# Mutating a minibinder against a cytochrome c-550-like protein

The target is the cytochrome c-550-like protein of Trichodesmium erythraeum.

Target sequence: AVDSYVKRYLDAEIPVGIKLNKQGELKNFSAEDLSEGKQTFAKNCLNCHVGGANLVNPSVSLSLEKLKGATPPRDDLNNLVAFLRDPMIYDGSSYTLFCRQITENWMSQQEVENIAAFILRAAQKAPYWGVENVR

Starting binder sequence: SEFVDLLLKLFDAVKNGDYKEAEKTAKKMVKVPYSKNDLALFAAQFRFEADTDDYKVLDKADSLFAKVINGEIEQSGEVLAELISLLIEAMQ

Structure prediction before any mutation:
Amino acid sequence: AVDSYVKRYLDAEIPVGIKLNKQGELKNFSAEDLSEGKQTFAKNCLNCHVGGANLVNPSVSLSLEKLKGATPPRDDLNNLVAFLRDPMIYDGSSYTLFCRQITENWMSQQEVENIAAFILRAAQKAPYWGVENVR
Amino acid sequence: SEFVDLLLKLFDAVKNGDYKEAEKTAKKMVKVPYSKNDLALFAAQFRFEADTDDYKVLDKADSLFAKVINGEIEQSGEVLAELISLLIEAMQ
């Protein structure tokens, strides 16, 4: 079933193209894919990322601006999935323990891609997603 | 911040159907200072958590959030109480 938030606020009644790589190629995700990503995000990420913000230190939100500013940038699917599989601090210089690693035993490639696609679509479309300075 | 801590408790209470705790939390929230960024966080999470087919509730909430955040309506305890009431309605 399609989540009402995905339909209403992410403008996803038909499959949406999500930026796959830095070259700008697109991969399509259905409303059902994004709804599964939202559900999994709610179960596993929301404690820290209420409204796409970040309630813990270091306080880097999931806004599109902050995703783009990471090293490497996290505003494409492949890089965001790579981050979820091996979390790094914002400048990319070392691993971080502040985000739980999503191993393949925990989530399949499709499942982790659905979360990443949800995050990217929310960063592009969701009103007020990723507010700064709310700690 | 105290407002954000209370907001998280409010969402948890409503999600669990604990409306006594939700009301207790709401009464504290209307007495605590909050920024426009705090309201934006509330707005973002309101939309995320809403589970209603009644889009009139969502439209009312979206409109009120936008007006307060853009300064068209002054922040007040009464406005916050209305937003919380809409949240409870949207999550029932």

Every structure and effect described here comes from comparing computed predictions, not from measurement.

## 1. A43V+Y55Q+A66V

In the presence of A43V+Y55Q+A66V, predicted binding appears diminished relative to the starting design, which remains the running best.

In binder helix 3, A43 rests against target Y128, but the branched valine finds no steady partner, and nearby A40 also loses that tyrosine. In helix 4, Y55 lies against target R8, which glutamine only grazes. Position 66 skims target Y128 before and after. Looser packing around target Y128 and R8 may explain the decline, though no single mutation can be blamed.

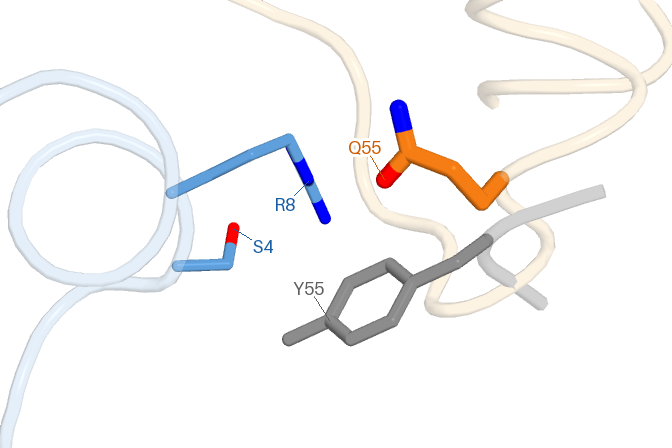
Y55Q beside target S4 and R8, with the old side chain in gray, the new one in orange and target residues in blue. In every panel, a dashed line is a polar contact in that particular model; the text follows the consensus of the predictions, so the two can differ.

## 2. L41Y+A44N+Q45R

L41Y+A44N+Q45R — predicted call: far worse. The running best stands.

All three mutations lie in helix 3. Y41 keeps leucine's contacts with target V50 and V134 and adds L55. N44 stays against target G51 and Y128 and now hydrogen-bonds to their backbones. R45 still meets target V50 but lacks glutamine's hydrogen bond to the G51 backbone.

Elsewhere, binder L8 loses target V50 and L55, and binder F48 loses target Y5. Three larger side chains may crowd a closely fitted helix, so that local gains cost contacts farther away.

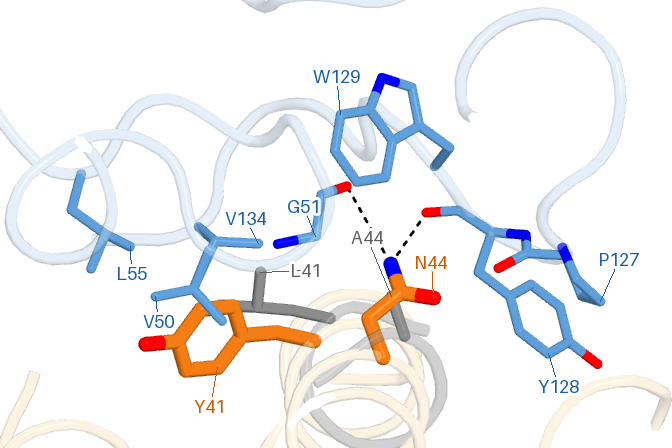
L41Y and A44N with target V50, G51, L55, P127, Y128, W129 and V134.

## 3. R47Q

The predicted binding outlook for R47Q is positive, and this candidate becomes the running best.

In helix 3, R47 sits among target Y5, Y9, P127 and Y128. Glutamine keeps all but Y128 and gains nothing, so the contacts alone do not explain the improvement. One possibility is that arginine, with no salt bridge here, pays a price for holding its charge among aromatic rings and a proline, which a shorter, neutral side chain avoids.

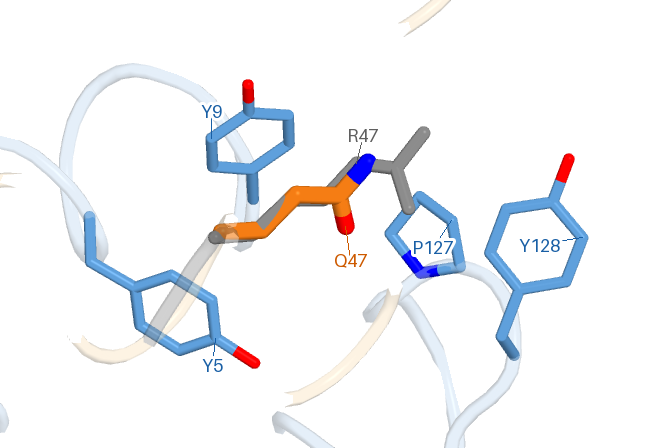
R47Q among target Y5, Y9, P127 and Y128.

## 4. E21K

With E21K, predicted binding appears unaffected, and the mutation is not kept.

Position 21 is in binder helix 2, where neither glutamate nor lysine has a lasting contact with the target. That probably explains why even a charge reversal is tolerated. Binder A40 loses target V131 and binder D51 approaches the like-charged target D3, without evident cost.

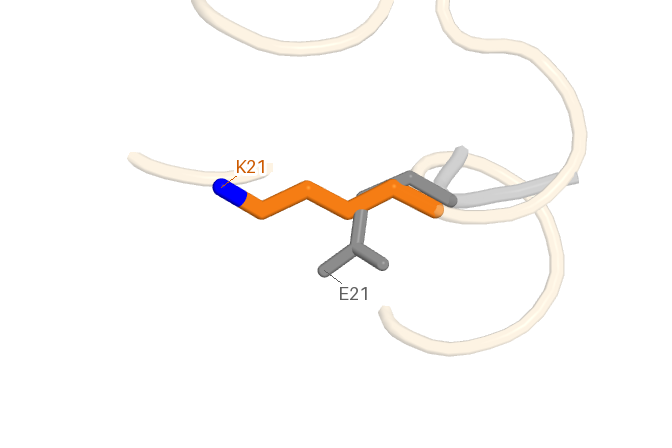
E21K, with no target residue close enough to be drawn.

## 5. D53H

D53H — computed call: no real difference. The running best is unchanged.

From a binder loop, D53 only brushes target S4 and K7, and histidine makes no stable contact. Binder N37 and A40 also slip away from target V131. The aspartate's marginal contacts seem to leave little to lose.

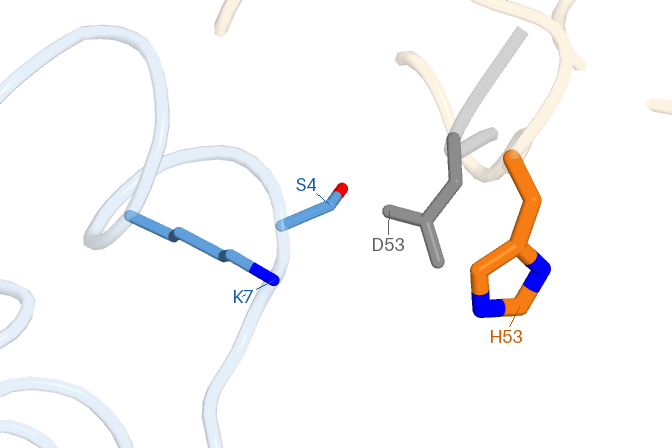
D53H near target S4 and K7.

## 6. Q47Y

For Q47Y, the modelled binding outlook is neutral, so Q47 stays.

Tyrosine retains target Y5, Y9 and P127 and reaches Y128, as arginine did. Meanwhile, binder A40 loses target Y128, and binder D59 and D62 lose their salt bridges to target R8. Gains and losses may cancel. Since a large neutral ring does about as well as glutamine, charge seems a likelier drawback of arginine here than size.

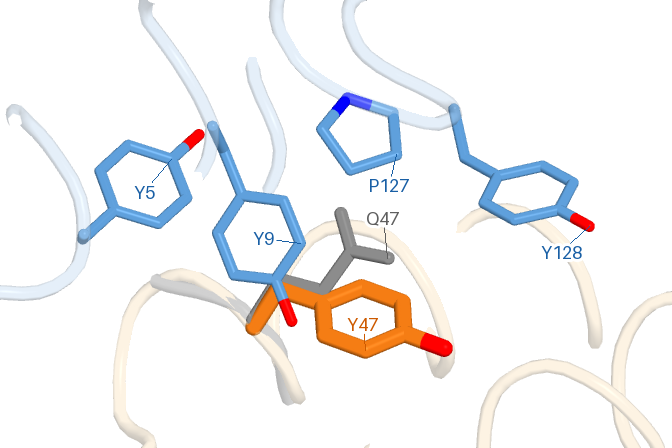
Q47Y among target Y5, Y9, P127 and Y128.

## 7. F48L

In the presence of F48L, predicted binding appears diminished. The running best keeps F48.

This helix 3 phenylalanine nestles among target Y5, K38, F41, A42, L46 and F118, a largely hydrophobic pocket. Leucine preserves the Y5 contact and the backbone hydrogen bond to K38, but trades the remaining pocket contacts for target G51 and W129. It probably cannot fill the space that a broad aromatic ring occupies. New hydrogen bonds between binder S1 and target R135 do not make up the loss.

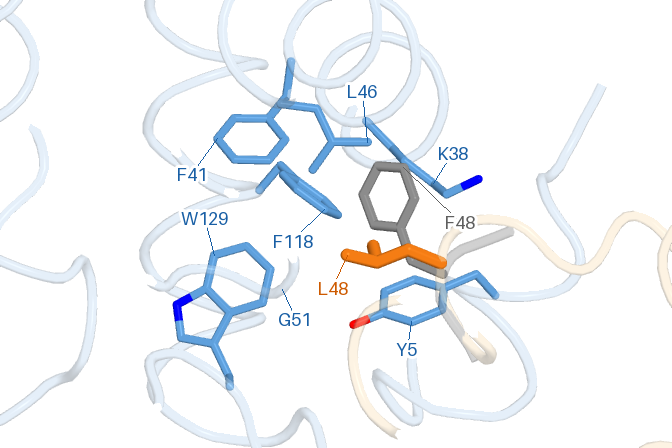
F48L with target Y5, K38, F41, L46, G51, F118 and W129.

## 8. Q45R

Q45R — predicted call: worse. The mutation is dropped.

In the running best, Q45 lies against target L46 and V50 and hydrogen-bonds to the G51 backbone. Arginine retains only V50. Binder L8, A40 and A44 also lose target V50, V131 and G51, respectively. A long, charged side chain seems poorly suited to this nonpolar patch, and may have contributed to the larger decline in candidate 2.

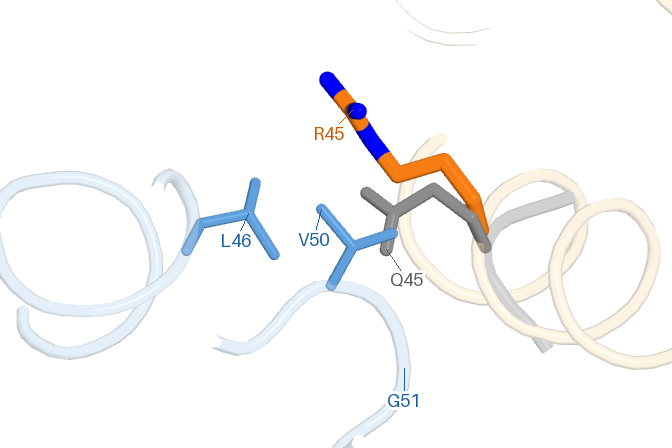
Q45R beside target L46, V50 and G51.

## 9. D62F

The computed binding outlook for D62F is negative, and D62 is retained.

From helix 4, the aspartate forms a salt bridge with target R8 and both touches and hydrogen-bonds to target Y9. Phenylalanine can make neither polar interaction and instead leans against target P127 and Y128. The new nonpolar contact apparently cannot replace a well-matched carboxylate.

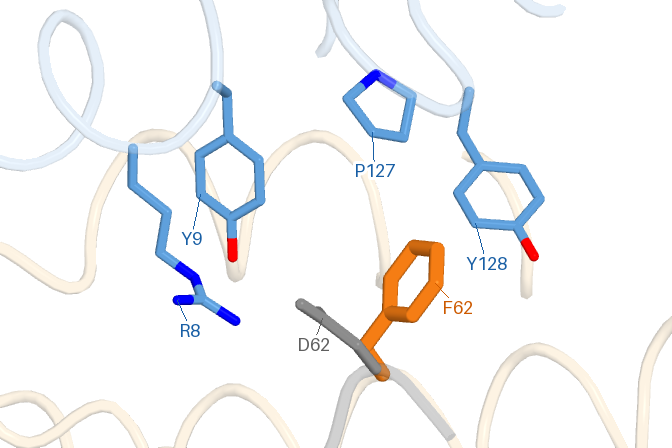
D62F with target R8, Y9, P127 and Y128.

## 10. I69M

With I69M, modelled binding appears unaffected, and the running best stays as it is.

Isoleucine and methionine both reach target Y128 from helix 4, suggesting that either hydrophobic shape serves. Binder D59 and D62 lose their salt bridges to target R8, while binder S1 and T52 gain backbone hydrogen bonds to target R135 and R8, respectively. As in candidate 6, those bridges can vanish without a net penalty, so a lost bridge may be only part of the trouble with D62F.

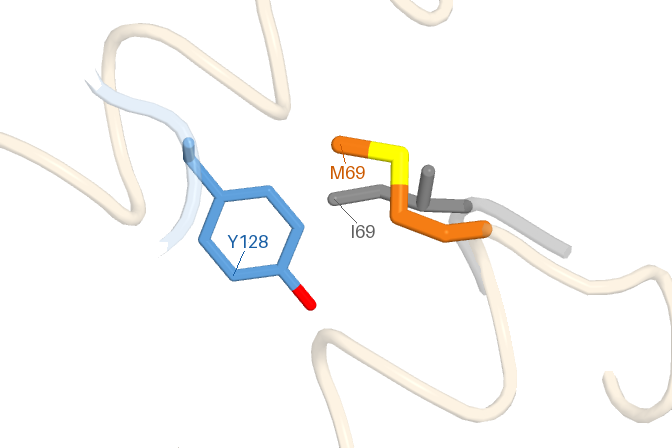
I69M beside target Y128.

## 11. L8V

L8V — predicted call: about the same. L8 stays.

In helix 1, leucine rests on target V50 and L55, which the shorter valine hardly reaches. Binder V4 picks up contact with target L55 and may compensate, or position 8 may simply contribute little.

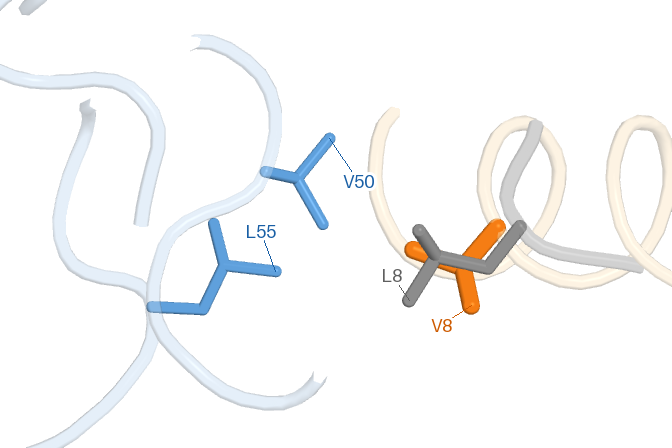
L8V near target V50 and L55.

## 12. Q45H

For Q45H, the predicted binding outlook is positive. It joins R47Q in the running best.

Histidine keeps glutamine's contacts with target L46 and V50 but gives up the hydrogen bond to the G51 backbone, and binder A44 also loses target G51. These changes do not explain the gain. A compact, mostly uncharged ring may fit the nonpolar patch well. Because arginine loses the same hydrogen bond and fares worse, shape and charge probably matter more here than that bond.

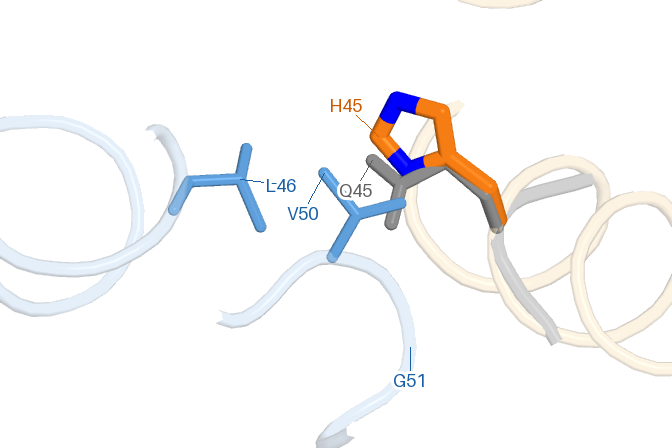
Q45H beside target L46, V50 and G51.

## 13. T52L+D53N+F65W

In the presence of T52L+D53N+F65W, predicted binding appears diminished, and none of the three is carried forward.

In the running best, loop residue T52 hydrogen-bonds through its backbone to target S4, and D53 now forms a salt bridge with target K7. L52 merely rests against that serine, N53 has no steady partner, and binder D51 loses its own hydrogen bond to target S4. In helix 4, W65 makes fuller contact with target Y128 than F65 does. The loop's polar losses may outweigh this extra packing, but the effects cannot be separated.

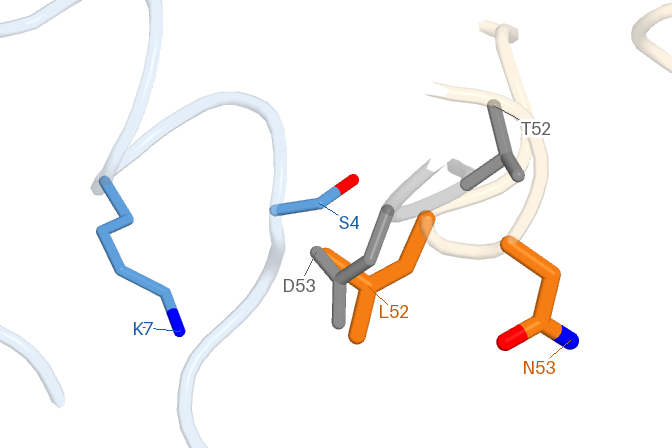
T52L and D53N near target S4 and K7.

## 14. D38Q+H45Q+Y55D

D38Q+H45Q+Y55D — predicted call: slightly better. This candidate becomes the running best.

In helix 3, D38 only grazes target V134, whereas Q38 settles against it and hydrogen-bonds to its backbone. H45Q restores the original glutamine and its bond to target G51. In helix 4, Y55D replaces packing against target R8 with a salt bridge. Binder L8 and A44 regain target L55 and G51, respectively, while binder D51 loses its bond to target S4.

Since histidine outperforms glutamine in candidate 12, the other mutations may be offsetting a cost of the reversal, but neither is tested alone.

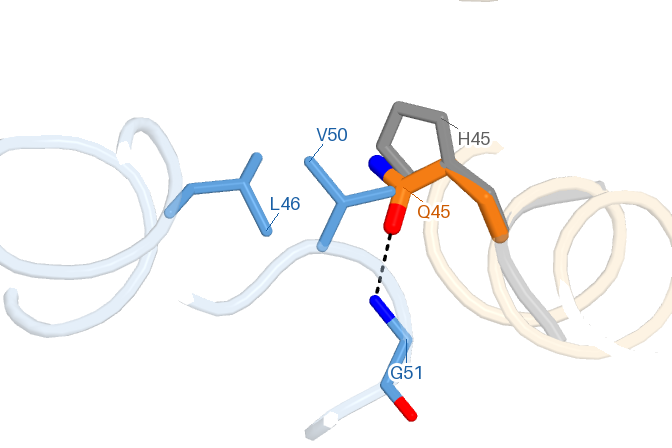
H45Q beside target L46, V50 and G51.

## The best design

The overall best carries D38Q+R47Q+Y55D. It is predicted to be far better than the starting design, and its interface is modelled with confidence.

Final binder sequence: SEFVDLLLKLFDAVKNGDYKEAEKTAKKMVKVPYSKNQLALFAAQFQFEADTDDDKVLDKADSLFAKVINGEIEQSGEVLAELISLLIEAMQ

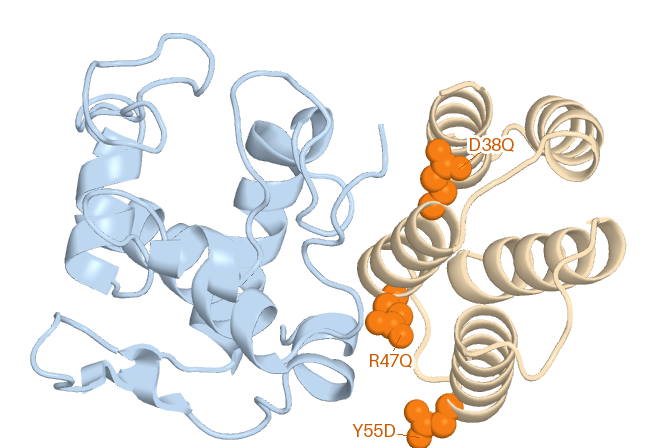
The whole final complex, with the target in pale blue, the binder in pale orange and the side chains changed by D38Q+R47Q+Y55D as orange spheres.

## What this target wants from a binder

The predictions favor an interface built on binder helix 3, with aromatic F48 filling the pocket around target F41, L46 and F118. They prefer neutral glutamine or tyrosine at position 47, and histidine or glutamine at 45, with histidine ahead in the direct comparison. Small residues at 43 and 44 and glutamine at 38 also look suitable, although that evidence comes only from combined mutations.

On helix 4, the favored design presents acidic D55, D59 and D62 to target R8, with D62 also bonding to target Y9. Binder positions 8 and 69 tolerate the conservative hydrophobic swaps tried.

The predictions argue against arginine at 45 or 47, shrinking F48 to leucine and replacing D62 with a nonpolar ring. They also discourage enlarging several interface residues of helix 3 at once, even when the new side chains add contacts of their own.